Editing a minibinder against a type I restriction enzyme R protein domain

The target was a type I restriction enzyme R protein N-terminal domain-containing protein from Bacteroidota: MQWFKTRENEGKKEVFDPVRRKYVALTPEEEVRQTTLYQLITDLEMPSGLISVEHSLRLNQLDKRCDIVVFSPEAKPLMIVECKAKHIPVTQAVLDQASRYNMALQVRYLLLTNGYVQYCIQYDYLNDKIYFLDHIPEYKSMLKLDSESKNPTL

The starting design was an 89-residue minibinder: MNMPLENLLFYLIFKAMSRHEVSSVEELLELVKEGAERFFEENGVSEKEREEFRRYLESPEAEKQARSFMEWLKRYHGGNYGRLSRSSQ

The two are predicted to dock like this:
Amino acid sequence: MQWFKTRENEGKKEVFDPVRRKYVALTPEEEVRQTTLYQLITDLEMPSGLISVEHSLRLNQLDKRCDIVVFSPEAKPLMIVECKAKHIPVTQAVLDQASRYNMALQVRYLLLTNGYVQYCIQYDYLNDKIYFLDHIPEYKSMLKLDSESKNPTL
Amino acid sequence: MNMPLENLLFYLIFKAMSRHEVSSVEELLELVKEGAERFFEENGVSEKEREEFRRYLESPEAEKQARSFMEWLKRYHGGNYGRLSRSSQ
């Protein structure tokens, strides 16, 4: 899989997104999204076929889009990823937005990034607790918790 | 270094929460102040920038951001949280 393939189309730069399998506008935010996708797939071994970019969801009767959703092999939402351009602060507002999306998706992991900083949170719904991580977990690690939660006490 | 003040605050809040048990906004801000001094030393931050951030930490804006984070934690998980570090490599 080749990464960061670019072209010009009518004077505008585009980048090939191997997950969406198309060229998209190369904006500052898209640069961060593509770098993040590269890291998730190549370094953290997340399957590209289980990643949705610009994922549609319904929240309070409004259609919204999550930036990236990573799925388990059972097609359950496992991680929400929100990407911002490098010059945009990742602050409370971004955390609030991602948390609202998670009301619909109920993922195990949340990743917020602008390419300069990365914040990762793990949700533990069994104990009604969250964890602030100092790293982004590999896909295999995320699945161990997902596998353990499939049949918690039943 | 070239991080906006509110972004550095959020970064330091997240680091405090990943390292400490925190039960109040006051406690959080004290940990952020301590974390800021370590950040300044580790990153060679100029004294002018250090003084700017220290003053920011005393501002109503910084207190409001720290309070908003603690309210977020309470709202979504009743204030329950833990810390996870990477397994030893």
């Amino acid at each position: 899989m080749q990464w960061f393939k670019t072209r010009e189309n009518e004077g505008k730069k585009e980048v090939f997104d191997p997950v969406r399998r198309k060229y998209v506008a190369l904006t500052p935010e898209e640069e961060v999204r593509q770098t993040t996708l590269y890291q998730l797939i190549t370094d953290l071994e997340m399957p590209s076929g289980l990643i949705s970019v610009e994922h549609s969801l319904r929240l309070n009767q409004l259609d919204k889009r999550c930036d990236i959703v990573v799925f388990s092999p059972e097609a359950k939402p496992l991680m929400i990823v929100e990407c911002k351009a490098k010059h945009i602060p990742v602050t409370q507002a971004v955390l609030d937005q991602a948390s609202r999306y998670n009301m619909a998706l109920q993922v195990r992991y949340l990743l917020l990034t602008n390419g300069y900083v990365q914040y990762c949170i793990q949700y533990d719904y069994l104990n009604d607790k969250i964890y602030f991580l100092d790293h982004i977990p590999e896909y295999k690690s995320m699945l161990k918790l997902d596998s353990e939660s499939k049949n918690p006490t039943l | 270094m070239n991080m906006p003040l509110e972004n550095l605050l959020f970064y330091l809040i997240f680091k405090a929460m990943s390292r400490h048990e925190v039960s109040s906004v006051e406690e959080l801000l004290e940990l952020v102040k301590e974390g800021a001094e370590r950040f300044f030393e580790e990153n060679g931050v100029s004294e002018k920038e250090r003084e700017e951030f220290r003053r920011y930490l005393e501002s109503p804006e910084a207190e409001k951001q720290a309070r908003s984070f603690m309210e977020w934690l309470k709202r979504y998980h009743g204030g329950n949280y833990g810390r996870l570090s990477r397994s030893s490599q």

The site combined a hydrophobic patch, formed by target L95, Y119, I121, I130 and F132, with polar neighbors such as Q92, D96 and D134. The binder covered it with F10, Y11 and F14 from helix 1 and F69, W72 and L73 from helix 4, while the following loop ran alongside target I130 and F132. All structures and binding outcomes described here were computed, not measured.

The first mutant combined E6A and W72F, and was predicted to grip the target far more loosely than the starting design, which remained the running best. Binder E6 had touched target T91, while W72 had rested on the hydrophobic patch and hydrogen-bonded to target S99. Phenylalanine lacks tryptophan's ring NH for such a bond, but the mutant had no reliable pose to confirm that explanation.

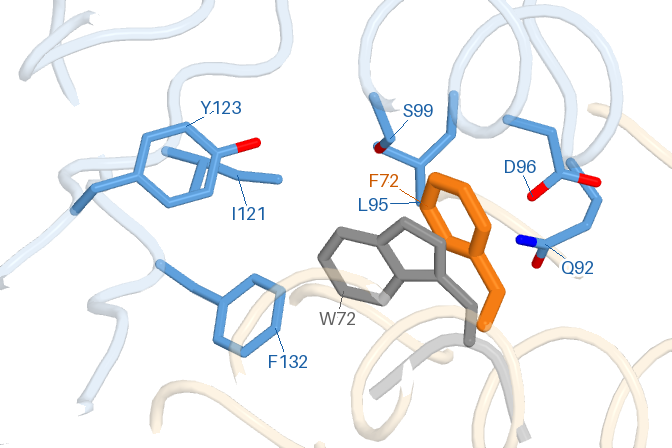
W72F near target L95, S99 and F132, with the old side chain gray, the new one orange and target residues blue. Each close-up shows one of several predicted models, with close polar atoms joined by dashes; some don't hold up in repeat predictions, and the text doesn't count them.

With N7Y and Y76S, computed binding went down sharply. Binder N7 in helix 1 had hydrogen-bonded to the backbone of target V90, and loop residue Y76 had leaned on target S99. The mutant could not be placed with confidence, so either the added bulk or the lost ring might have been responsible.

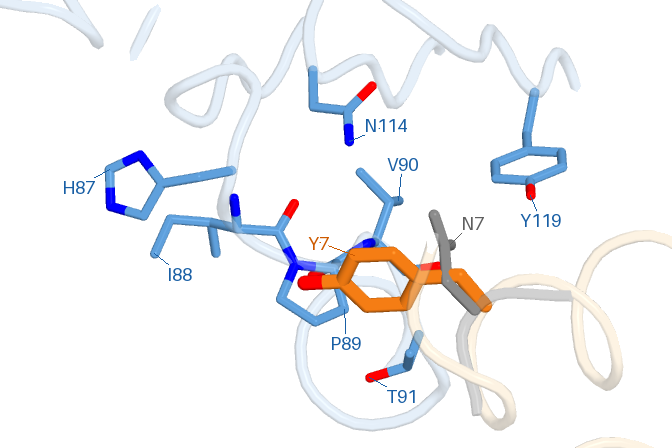
N7Y near target P89, V90 and T91.

In silico, F14L with F69W lowered affinity greatly. Binder F14 had sat among target Y119, C120, I121 and F132, and F69 against target Q92, L95 and F132. Shrinking one central side chain while enlarging another may have spoiled the fit, though no dependable pose emerged.

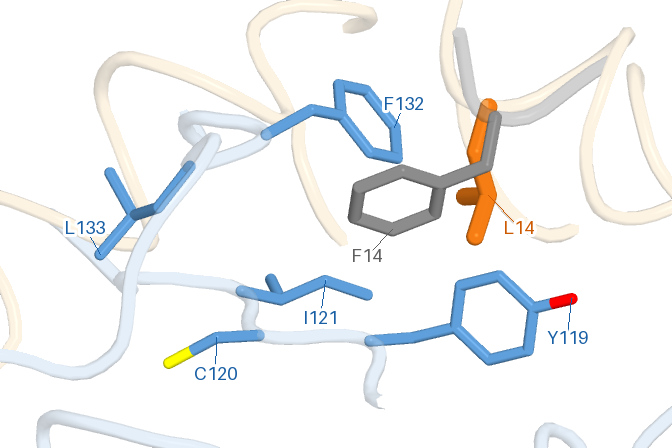
F14L near target Y119, I121 and F132.

Once F14I and L73I were made, the modelled grip was looser than that of the running best. Binder I14 reached target Y119 and F132 but no longer C120 or I121. Binder I73 only grazed target I130, where leucine had met both I130 and F132. Isoleucine, branched near the backbone, seemed to cover the patch less well.

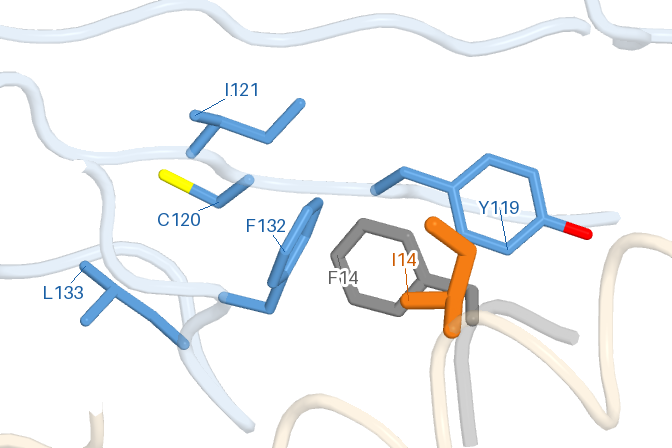
F14I near target Y119, C120, I121 and F132.

Pairing E6Q with F14Y sent predicted binding far down and left the pose uncertain. Tyrosine added a hydroxyl where binder F14 had met largely nonpolar target side chains, which may have been costly to bury. The loss of charge at binder position 6, beside target T91, could not be ruled out.

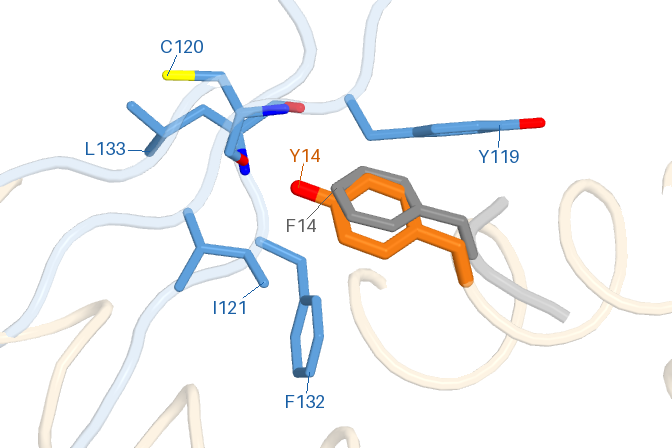
F14Y near target C120, I121 and F132.

F14W with S68H left computed affinity about the same, and neither edit was kept. Binder W14 retained the old ring's partners and added target L95, while H68 in helix 4 touched target Q92 as serine had. Elsewhere, binder E6 left target T91 and binder F10 left target V90. Position 14 apparently had room for a larger aromatic ring.

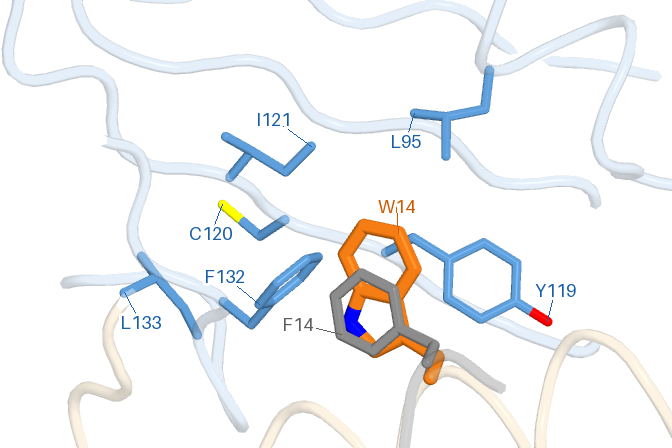
F14W near target L95, Y119 and F132.

With F10Y and F69W, the binder was expected to hold on far more loosely. Binder F10 had touched target V90, T91, Q92, L95 and Y119, but Y10 kept only V90. Binder W69 lost target F132 and the backbone hydrogen bond to target Q92. The pose shifted, suggesting that one or both larger side chains did not fit.

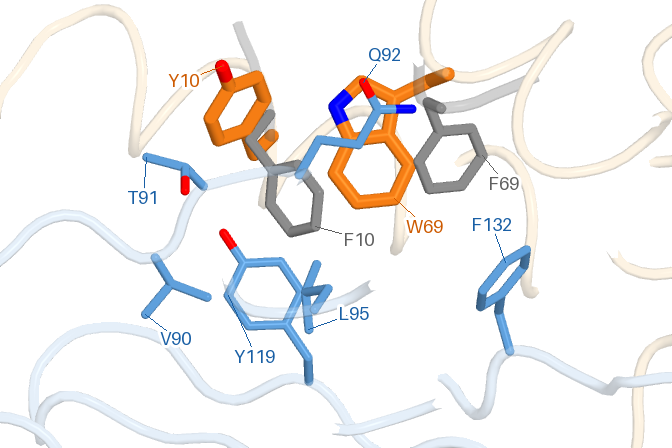
F10Y and F69W near target V90, Q92, L95 and F132.

Under F10W and S85N, modelled binding went down. Binder W10 lost target V90 and L95, and binder W72 came away from target I121 and F132. Loop residue S85 had only brushed target D134, and N85 found no lasting partner, so bulk at position 10 seemed the likelier cause, though it was not isolated.

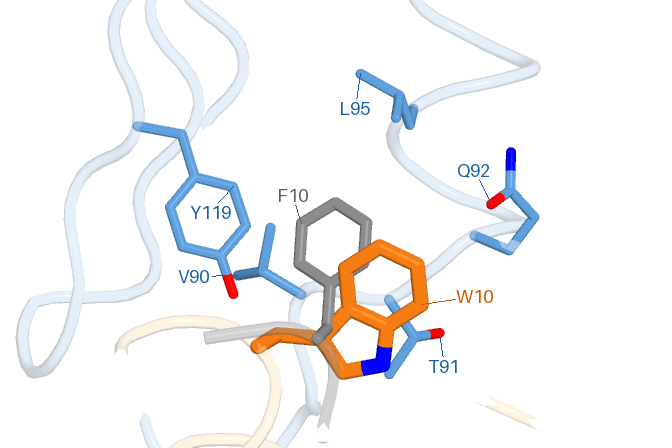
F10W near target T91, Q92 and Y119.

W72M with L84R raised predicted affinity, and this mutant became the running best. Binder M72 lay against target L95 and D96, giving up tryptophan's wider reach and its bond to target S99. In the loop, R84 let go of target Y131 and L133. Meanwhile, binder S68 gained a hydrogen bond to target Q92, and binder R75 a salt bridge to target D96. Flexible methionine may have let helix 4 settle against these polar residues.

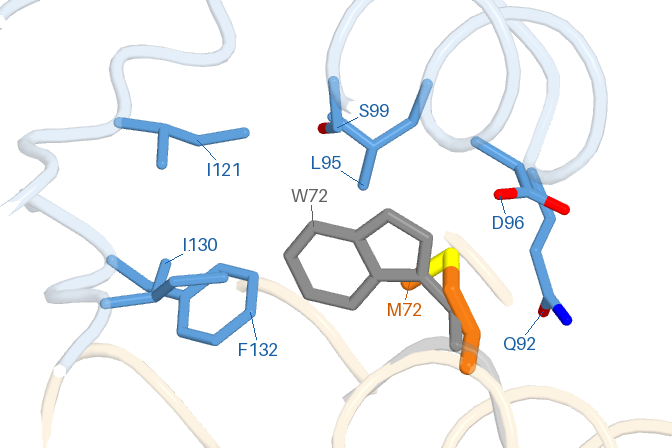
W72M near target L95, D96 and S99.

Once F69H and G78Y were added, the computed grip was far looser than that of the new running best. Binder H69 hydrogen-bonded to target Q92 but lost F132. The loop's Y78 now touched that target ring, whereas glycine had skimmed target D128. The pose moved and the salt bridge to target D96 broke, so the new contacts seemed a poor exchange.

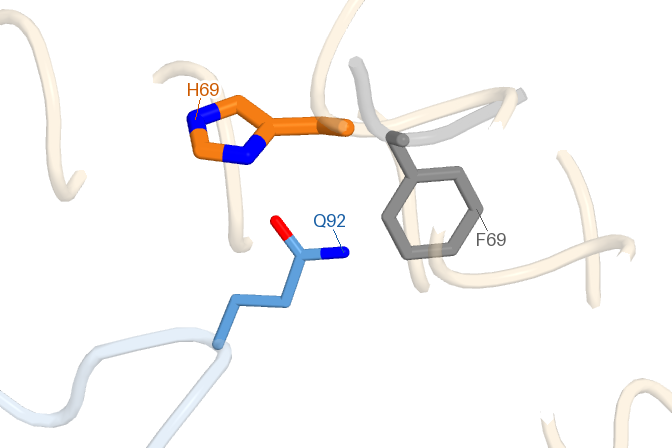
F69H beside target Q92.

With F10W and Y11A, predicted binding fell steeply. Binder W10 gained target V90 but lost L95 and Y119. Binder A11 touched target V117 and bonded to Y119 through its backbone, but had no ring to lay against it. The binder shifted, again consistent with position 10 tolerating extra bulk poorly.

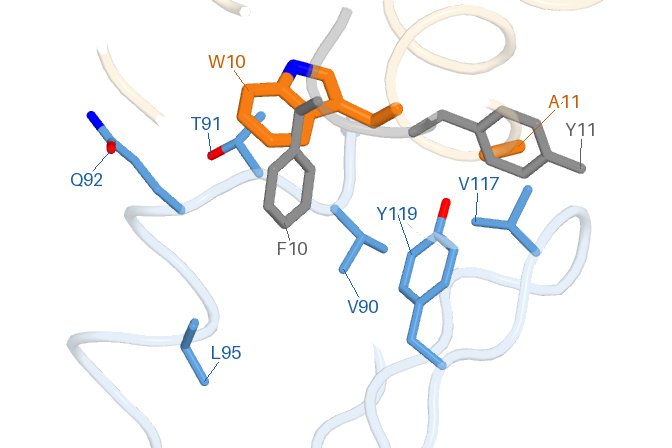
F10W and Y11A near target V90, V117 and Y119.

In silico, S18A with R75W raised affinity, and both edits were carried forward. Binder A18 in helix 1 added target L133 to serine's contacts with F132 and D134, and nearby binder K15 gained a salt bridge to target D134 and a hydrogen bond to its backbone. Loop residue W75 had no stable contact. Removing arginine cost the salt bridge to target D96 but also took a positive charge away from target R100. Closer packing, reduced repulsion or both could have helped.

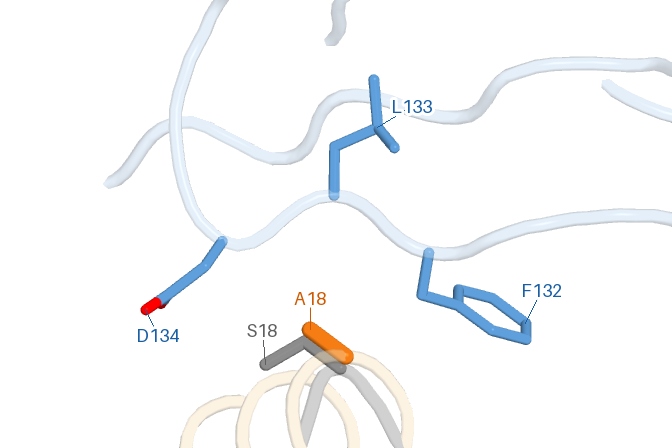
S18A near target F132, L133 and D134.

After S68G and H77F, the binder was predicted to grip more loosely than the running best. Binder F77 spread over target M103, Y123, Y125 and their neighbors, but lost histidine's hydrogen bond to the backbone of target I130. Binder G68 gave up hydrogen bonding to target Q92, and in the shifted pose binder K15 parted from target D134. The added packing apparently did not repay the polar losses.

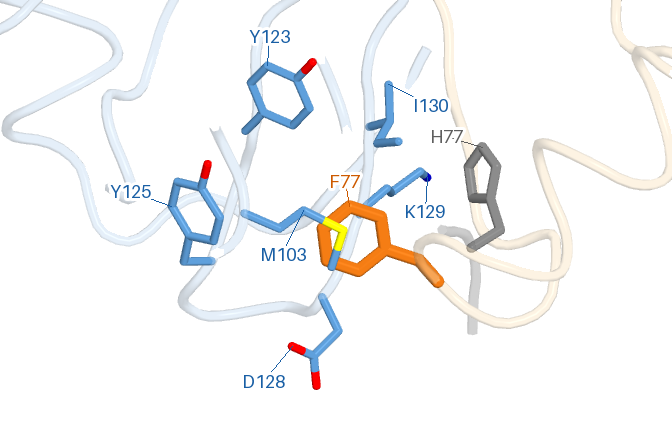
H77F near target M103, Y123, Y125 and I130.

With F10T and Y76D, computed binding went up, giving a new running best. Binder T10 kept only target Y119, and D76 abandoned tyrosine's hydrogen bonds to target D96 and its contacts with S99, M103 and I130. The binder repositioned, with its Y11 backbone bonding to target Y119 and its Q65 meeting target Q92. The local losses did not explain the gain, but smaller side chains may have allowed a better overall seating.

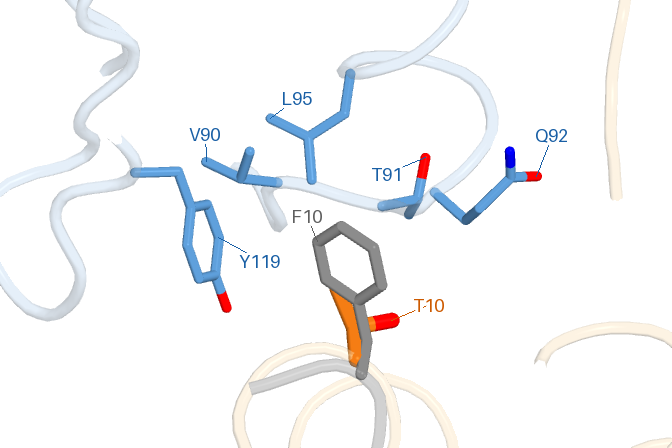
F10T near target Q92, L95 and Y119.

K15A with D76T greatly lowered modelled affinity. Alanine could not reproduce the salt bridge and hydrogen bond from binder K15 to target D134, and binder R19 also lost its salt bridge there as the pose changed. Binder T76 picked up target D128 and I130, which seemed too little to offset the lost charge pairing.

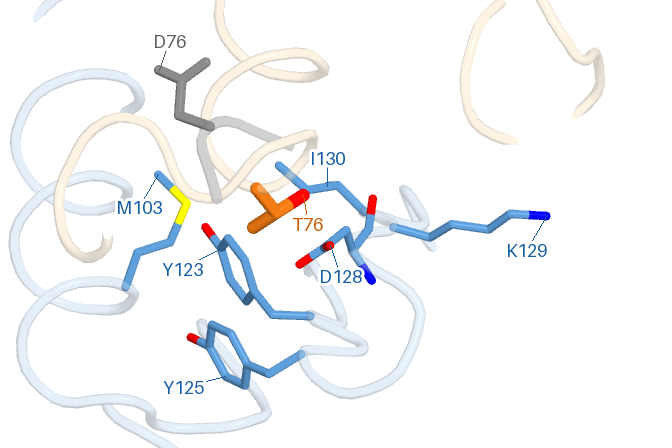
D76T near target D128 and I130.

Once Y11V and M72F were made, the predicted grip was far looser. Binder V11 touched target V117 and Y119 but lost the backbone bond to Y119. Binder F72 gained target S99 and I121 while leaving Q92, and binder K15 separated from target D134. A rigid ring at position 72 may have disturbed the seating, though the valine could also have done so.

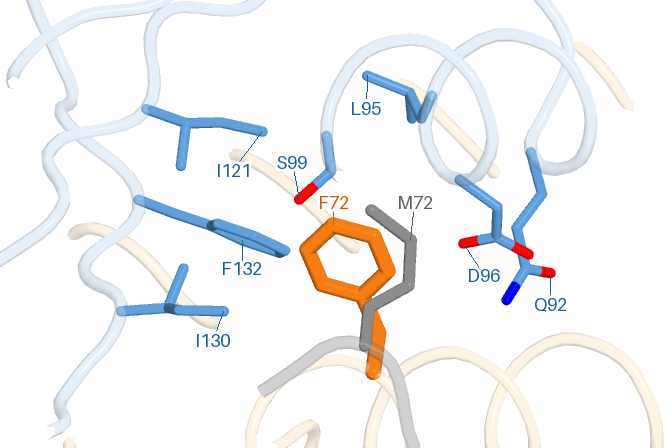
M72F near target L95, S99 and I121.

With T10K and M72K, computed binding dropped sharply, and no trustworthy pose remained. Binder T10 had met target Y119, and M72 target Q92, L95, D96 and F132. Burying charges on this partly hydrophobic surface was probably unfavorable, even with target D96 nearby.

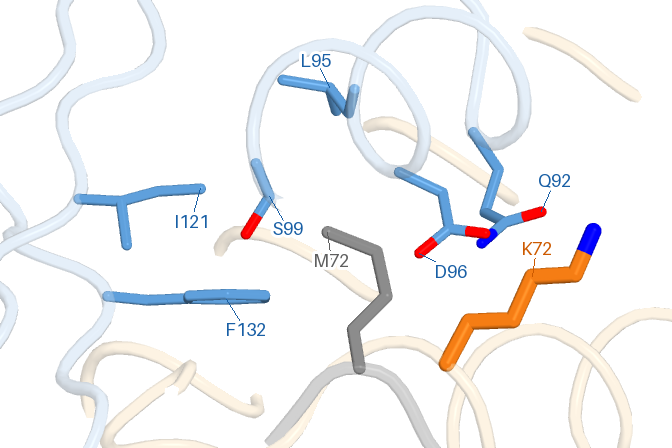
M72K near target L95, D96 and F132.

The overall best carried F10T, S18A, W72M, R75W, Y76D and L84R. It had a confidently modelled interface and was predicted to bind far better than the start: MNMPLENLLTYLIFKAMARHEVSSVEELLELVKEGAERFFEENGVSEKEREEFRRYLESPEAEKQARSFMEMLKWDHGGNYGRRSRSSQ

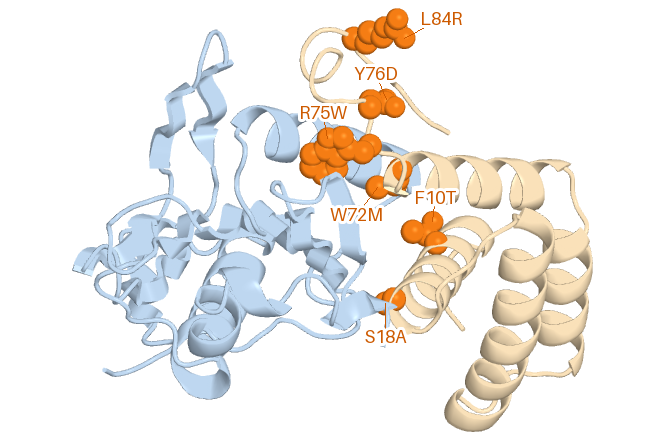
The final complex, with the target pale blue, the binder pale orange and side chains that differ from the start as orange spheres.

Because edits came in pairs, the preferences at single positions remained inferences. The predictions favored a hydrophobic center, with binder F14, M17, A18, F69, M72 and L73 gathered around target F132 and extending to L95, Y119, I121 and I130. Binder position 14 suited phenylalanine or tryptophan, 69 phenylalanine, 72 flexible methionine, and 10 and 18 small, uncharged side chains.

Around that center, the predictions favored positive binder K15 and R19 facing target D134, and polar binder Q65 and S68 against target Q92. Binder W75, at first without a partner, ended up against target M103, Y125, D128, K129 and I130. The changes to avoid were those seen in mutants predicted to bind worse: enlarged rings or lysine at binder position 10, aliphatic side chains or tyrosine at 14, tryptophan or histidine at 69, phenylalanine or lysine at 72, and extra packing gained at the expense of the salt bridges to target D134.